Q: How does a small helical binder grip a patch of hydrophobic side chains bordered by charged and polar ones? The target is a putative L-lactate dehydrogenase operon regulatory protein from Streptococcus.

Target: MEKPLVGQKVDQLLDLILERNYETGAKLPNEFELAEDLNVGRSTIREAVRTLVARNILEVKQGSGTFISPKRGVSEDPFGFSILKNSETLISDMFATRLLVEPKMASLAAQNIKTDQLEVIENLLLKIILALKNELPEIKHLDTEFHKLLAKYSENIVIERFLPTLLVANTNYKKYKKELINVYEAFLVAFKTKNSVMAEDLMNKYLFLYQLSNK

Starting binder: MTLDEVHNYKRRMLAAGTLEDSEAIAKQLIEEVDASKELTEDEKAVIHEFTALLINVYKFNNGL

Co-folded model of the target and the binder:
Amino acid sequence: MEKPLVGQKVDQLLDLILERNYETGAKLPNEFELAEDLNVGRSTIREAVRTLVARNILEVKQGSGTFISPKRGVSEDPFGFSILKNSETLISDMFATRLLVEPKMASLAAQNIKTDQLEVIENLLLKIILALKNELPEIKHLDTEFHKLLAKYSENIVIERFLPTLLVANTNYKKYKKELINVYEAFLVAFKTKNSVMAEDLMNKYLFLYQLSNK
Amino acid sequence: MTLDEVHNYKRRMLAAGTLEDSEAIAKQLIEEVDASKELTEDEKAVIHEFTALLINVYKFNNGL
Repeated sequence: MEKPLVGQKVDQLLDLILERNYETGAKLPNEFELAEDLNVGRSTIREAVRTLVARNILEVKQGSGTFISPKRGVSEDPFGFSILKNSETLISDMFATRLLVEPKMASLAAQNIKTDQLEVIENLLLKIILALKNELPEIKHLDTEFHKLLAKYSENIVIERFLPTLLVANTNYKKYKKELINVYEAFLVAFKTKNSVMAEDLMNKYLFLYQLSNK
Repeated sequence: MTLDEVHNYKRRMLAAGTLEDSEAIAKQLIEEVDASKELTEDEKAVIHEFTALLINVYKFNNGL
């Protein structure tokens, strides 16, 4: 189906942004300059910019201009899970999806990990282990960051953007604390040795303990 | 039965050469889980659910 004129100019503005390789946080030309670049009226550019702001691709800072959004085009609820909150199967299907994806994600991360990335993930794992041993409240935040780093280090941009949408849990980190500590300690070994088979197995074990903890 | 023993069964299920073998390992796991005095009833319920999910993971991993 062919797009309305405004939608066509949204696509052209997006193409211009991509062609010019603007970095996150970079300032775009003003509306007059964009209108000239795309050979359209300023009102059309204004609506195209508003559309891209609604998509979290652009950010308007009043008095300062239009910038590439740090949200990178990602909404807070990109799959509409919020309207599915009353679905009895939503949580179980999210977990089933994690079980399909996360062990392979961990395997790829271990396989692809670079020296500077290893230092980052080792420091995070040590913080997690300490937080578990001392039952500190930041354990949930640290664990979430661990999974996001694995998604990033998997070198799959789709996994990187997709995985955070599945990280919803209030997990009881105390219930199987000893077993969880062992898993995180073993992850240190797996990443240091780039052992992708071990990393995959450890993520399977993590997800098993996760499900046990949520019962 | 210990959680480590359950995890060893899960490894064997995922590594099985055929779906039939994976399902046979799952059956052995469930029989031992049901007979266990060490596992809580909540743990048994989770293991039943997780084991069924692992059969689906096996199918996905092997293009079934």

A: It has to cover the greasy surface while giving nearby polar groups suitable partners. Here binder helices 1 and 3 lie against target residues including F95, L99, L100 and F208, with Y176, D201 and K205 alongside. Every structure and binding outcome here is computed, not measured. Each design is compared with the incumbent, the best so far.

Q: Binder L53, in helix 3, rests on target F95 and L99. What does L53Q do?

A: It is predicted to be tolerated, with no gain, so the incumbent stays. Glutamine keeps F95 but loses L99, suggesting that this particular contact is dispensable.

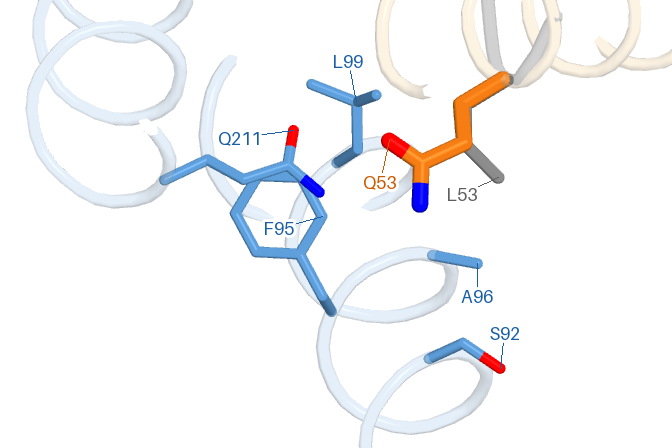
L53Q near target F95 and L99, with the old side chain gray, the new one orange and target residues blue. Throughout, dashed lines are the polar contacts of just the one model drawn; some don't hold up in repeat predictions, and the text doesn't count them.

Q: On the same helix, V46 sits against target Q211, L212 and K215. What about V46L?

A: Predicted binding is weaker. Leucine keeps L212 and K215 but loses Q211, and binder F50 slips off target L207. The longer side chain may shift how the helix sits.

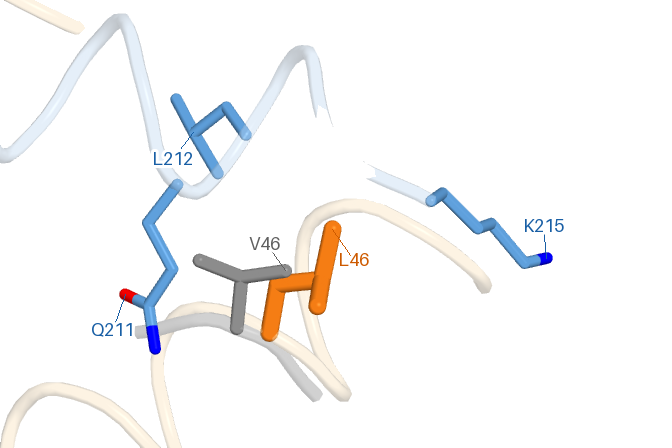
V46L with target Q211, L212 and K215.

Q: Binder E49 only grazes target S92 and Q211. How does E49L fare?

A: The modelled interface deteriorates. Leucine merely brushes Q211, and such faint contacts explain little. Perhaps this polar edge offers a hydrophobic side chain nowhere to bury itself.

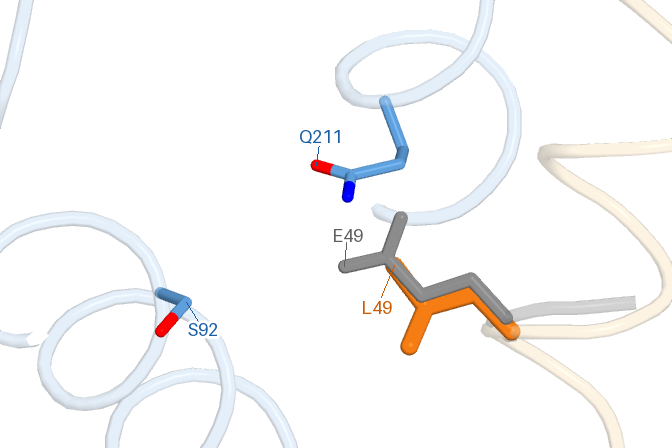
E49L beside target S92 and Q211.

Q: In helix 1, V6 leans on target F208. What happens with V6G?

A: It is predicted to be severely damaging, and no reliable bound arrangement emerges. Glycine leaves no side chain to meet the ring and tends to loosen helices; either could contribute.

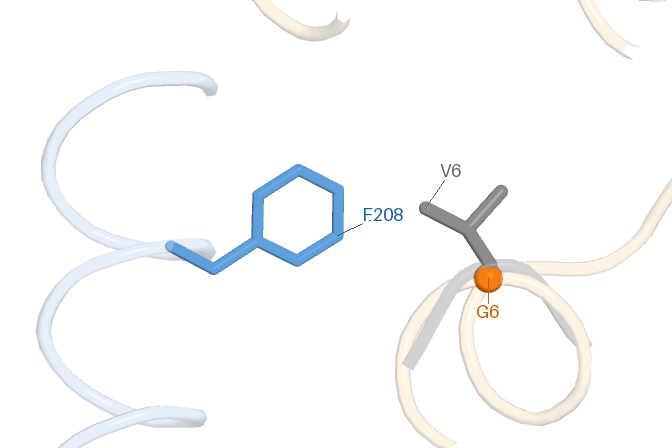
V6G next to target F208.

Q: Binder H7 hydrogen-bonds to target D201 and lies against D201, N204 and K205, while N61 skims target K104. What if H7F and N61R come together?

A: Predicted binding is much weaker. Phenylalanine keeps the packing but cannot make the hydrogen bond. R61 forms a salt bridge with target E200, yet brings its positive charge close to K104. This design alone cannot divide the blame.

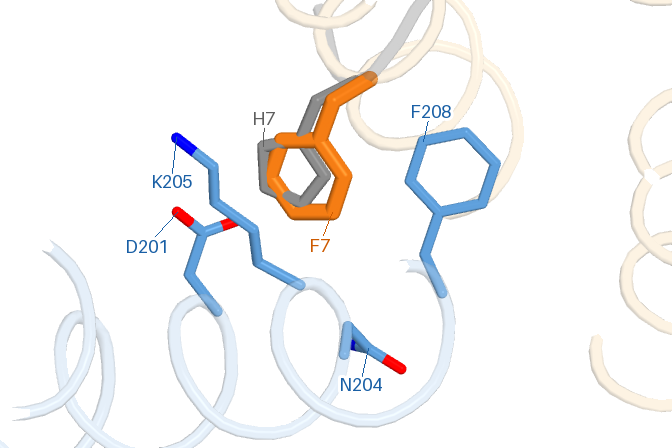
H7F among target D201, N204, K205 and F208.

Q: In helix 3, E43 hydrogen-bonds to target Y176 and nestles against it and L212. What follows from E43A?

A: The replacement is predicted to be damaging. Alanine loses Y176 and hardly reaches L212, while binder F50 loses target L207. The missing hydrogen bond or the missing bulk could be responsible.

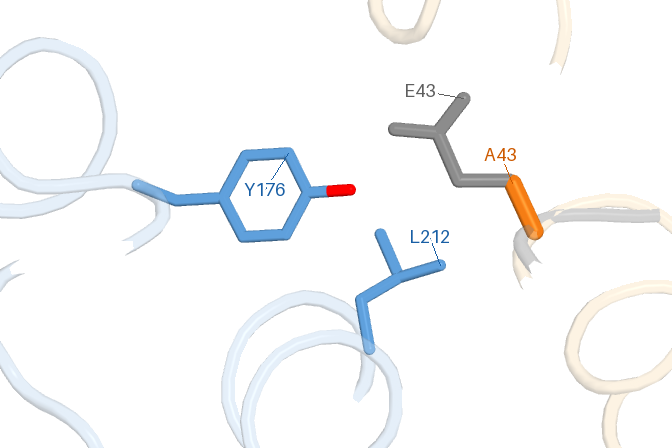
E43A with target Y176 and L212.

Q: What about H7F alone, at the histidine that bonds to target D201?

A: The modelled interface deteriorates, though less than with the pair, so N61R probably added harm there. F7 still touches D201, N204 and K205, but the hydrogen bond is gone and binder R11 now sits near the like-charged K205. Packing apparently cannot substitute for the polar interaction.

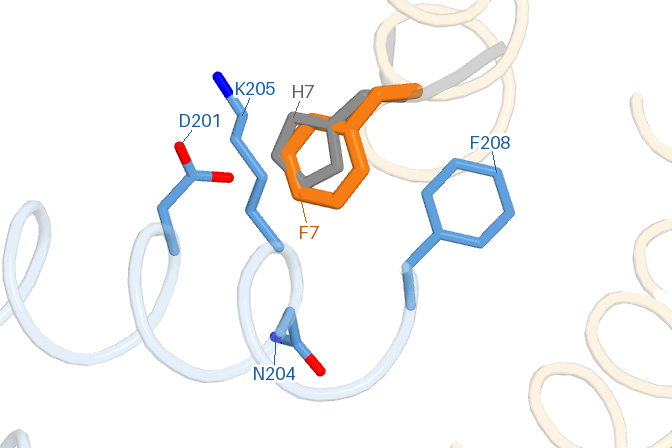
H7F with target D201, N204, K205 and F208.

Q: Binder F50 covers target F95, L99, L207 and F208, and L53 meets F95 and L99. How do F50K and L53F do together?

A: Predicted binding is far weaker. K50 leaves the hydrophobic patch for Q211, F53 lies on A96 and L99, and binder V57 loses L99. Putting a charge on that greasy surface is a plausible cause, but neither replacement is isolated.

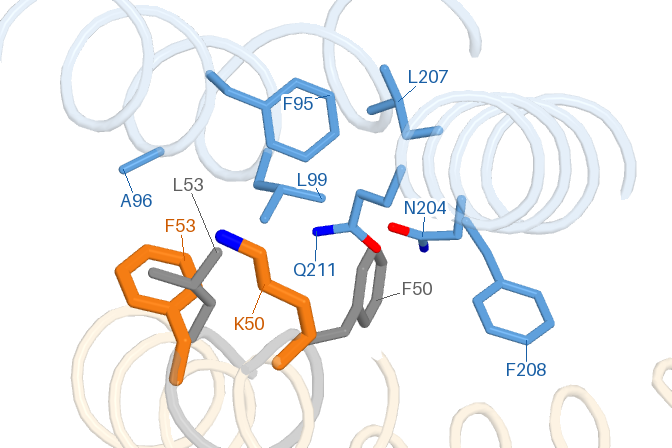
F50K and L53F with target F95, A96, L99, L207, F208 and Q211.

Q: Back at H7, between target D201, N204 and K205, what does H7R do?

A: The modelled interface deteriorates sharply, leaving the binder without a dependable placement. Arginine could in principle pair with D201, but it may be too long here or be repelled by K205.

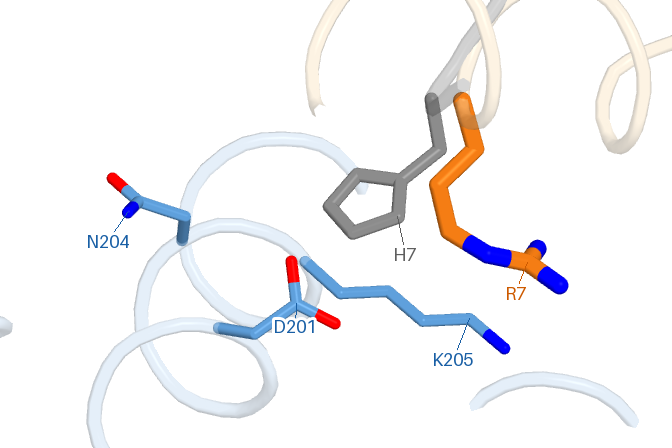
H7R near target D201, N204 and K205.

Q: And E49R, where the binder's glutamate lightly touches target S92 and Q211?

A: Predicted binding is about the same. Arginine just brushes Q211 and K215. Taken with E49L, this suggests the position suits a water-friendly side chain of either charge.

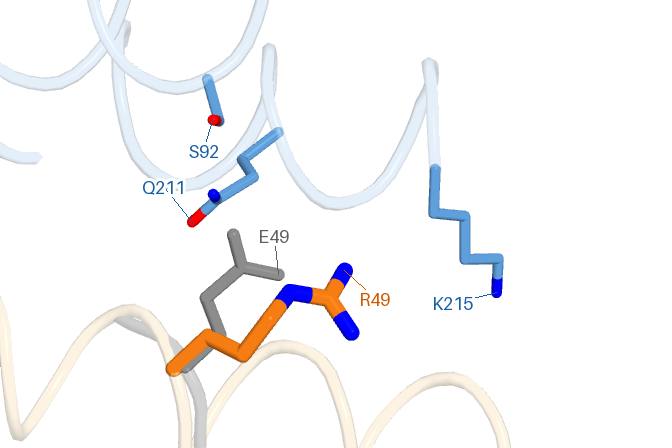
E49R beside target S92, Q211 and K215.

Q: In helix 1, R11 lies against target D201 and makes a salt bridge with it. What of R11F?

A: This is predicted to be tolerated, without advantage. Phenylalanine still rests on D201. The salt bridge may be worth little, as is common for charge pairs exposed to water.

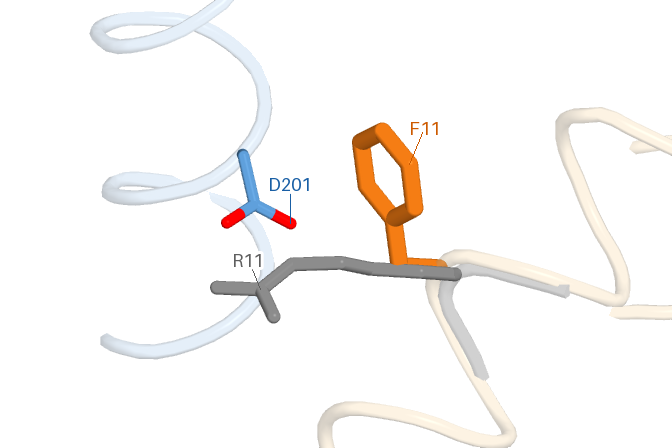
R11F next to target D201.

Q: How does E43M fare, given the glutamate's hydrogen bond to target Y176 and contact with L212?

A: Predicted binding is weaker, and the starting binder remains the incumbent. Methionine packs against both residues but lacks the hydrogen bond. Since restoring bulk does not rescue the position, that bond looks like the important feature.

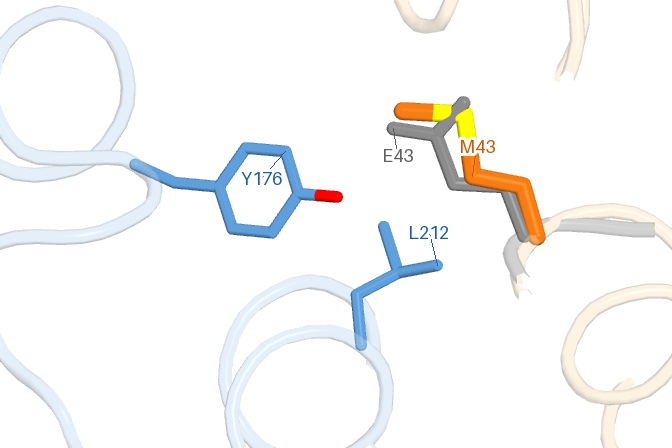
E43M with target Y176 and L212.

Q: Binder E23, in helix 2, has no lasting target contact, while F50 lies on F95, L99, L207 and F208. What do E23K and F50M do together?

A: The pair is predicted to be advantageous, and this design becomes the incumbent. K23 also makes no lasting contact. M50 keeps F95, L99 and F208 and trades L207 for Q211. Flexible methionine may fit the patch more comfortably, but an indirect effect of E23K cannot be excluded.

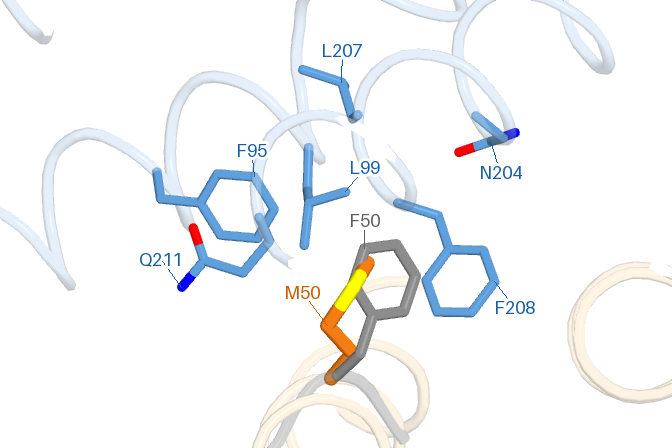
F50M among target F95, L99, L207, F208 and Q211.

Q: In helix 1, K10 lies against target F208. What does K10H do?

A: The modelled interface improves, so H10 joins K23 and M50 in the incumbent. Histidine touches the same F208, and the contacts alone do not explain the gain. A compact, mostly neutral ring may suit an aromatic neighbour better than lysine does.

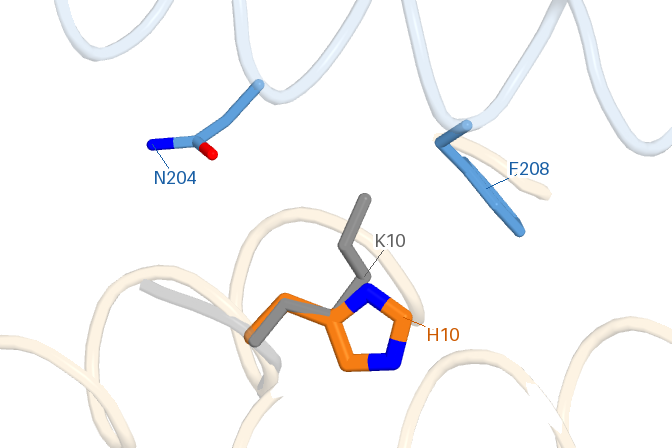
K10H with target N204 and F208.

Q: In this incumbent, E43 hydrogen-bonds to target Y176 and touches L212. What about E43N?

A: Predicted binding is essentially unchanged, so E43 stays. Asparagine preserves both interactions, supporting the idea that Y176 needs a hydrogen-bond partner, which need not be charged.

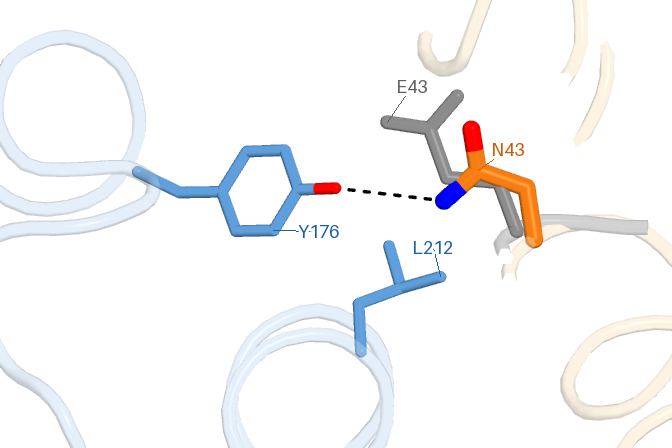
E43N with target Y176 and L212.

Q: What happens with V6A, where the binder's valine meets target F208?

A: It is predicted to be tolerated, but brings no gain and is not kept. Alanine still reaches F208, and binder H7 and V46 now touch that ring too. Binder E49 gains a hydrogen bond to target Q211, while H7 stops packing against D201. Unlike glycine, tried in the starting binder, a helix-friendly methyl group seems sufficient.

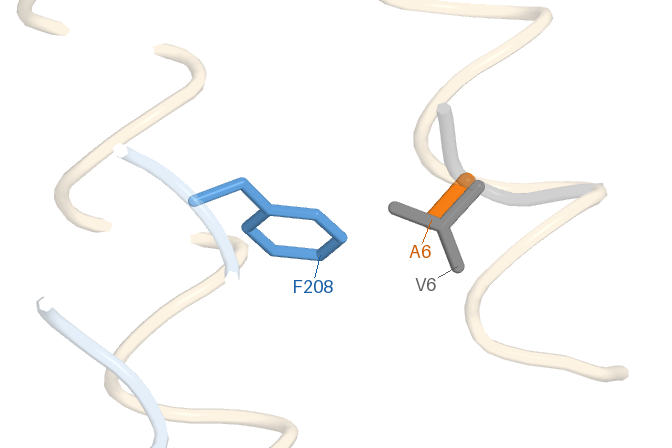
V6A next to target F208.

Q: Which design is best overall?

A: The one carrying E23K, F50M and K10H. Its predicted binding is much stronger than that of the start, and its interface is modelled with confidence.

Final binder: MTLDEVHNYHRRMLAAGTLEDSKAIAKQLIEEVDASKELTEDEKAVIHEMTALLINVYKFNNGL

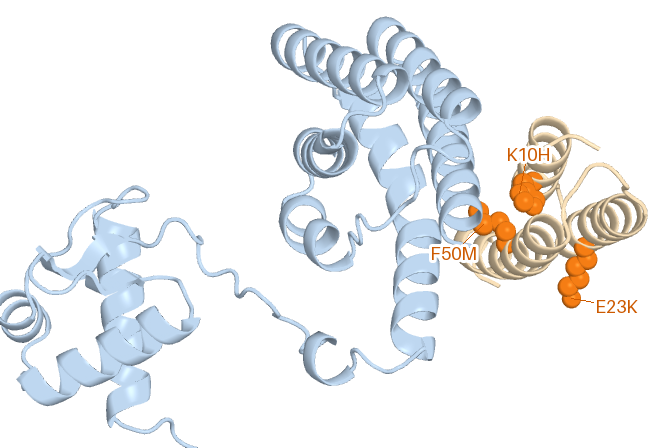
The final complex, with the target pale blue, the binder pale orange and side chains that differ from the start as orange spheres.

Q: What does this target want from a binder?

A: The predictions favor close, largely uncharged cover for its hydrophobic surface. Binder L3, V6, H10, I47 and M50 surround target F208, while M50, L53, L54, V57 and F60 spread over F95, L99 and L100, though several of these positions are never varied. Histidine is preferred to lysine at 10, valine to leucine at 46, and valine or alanine serves at 6. Methionine at 50 does well, with its credit shared with K23.

They also favor particular polar partners: histidine at binder position 7 for target D201, and glutamate or asparagine at 43 for Y176. There is some latitude at 11 and 53, and either charge works at 49. They disfavor glycine at 6, phenylalanine or arginine at 7, alanine or methionine at 43, leucine at 49, K50 combined with F53, and probably arginine at 61, beside target K104.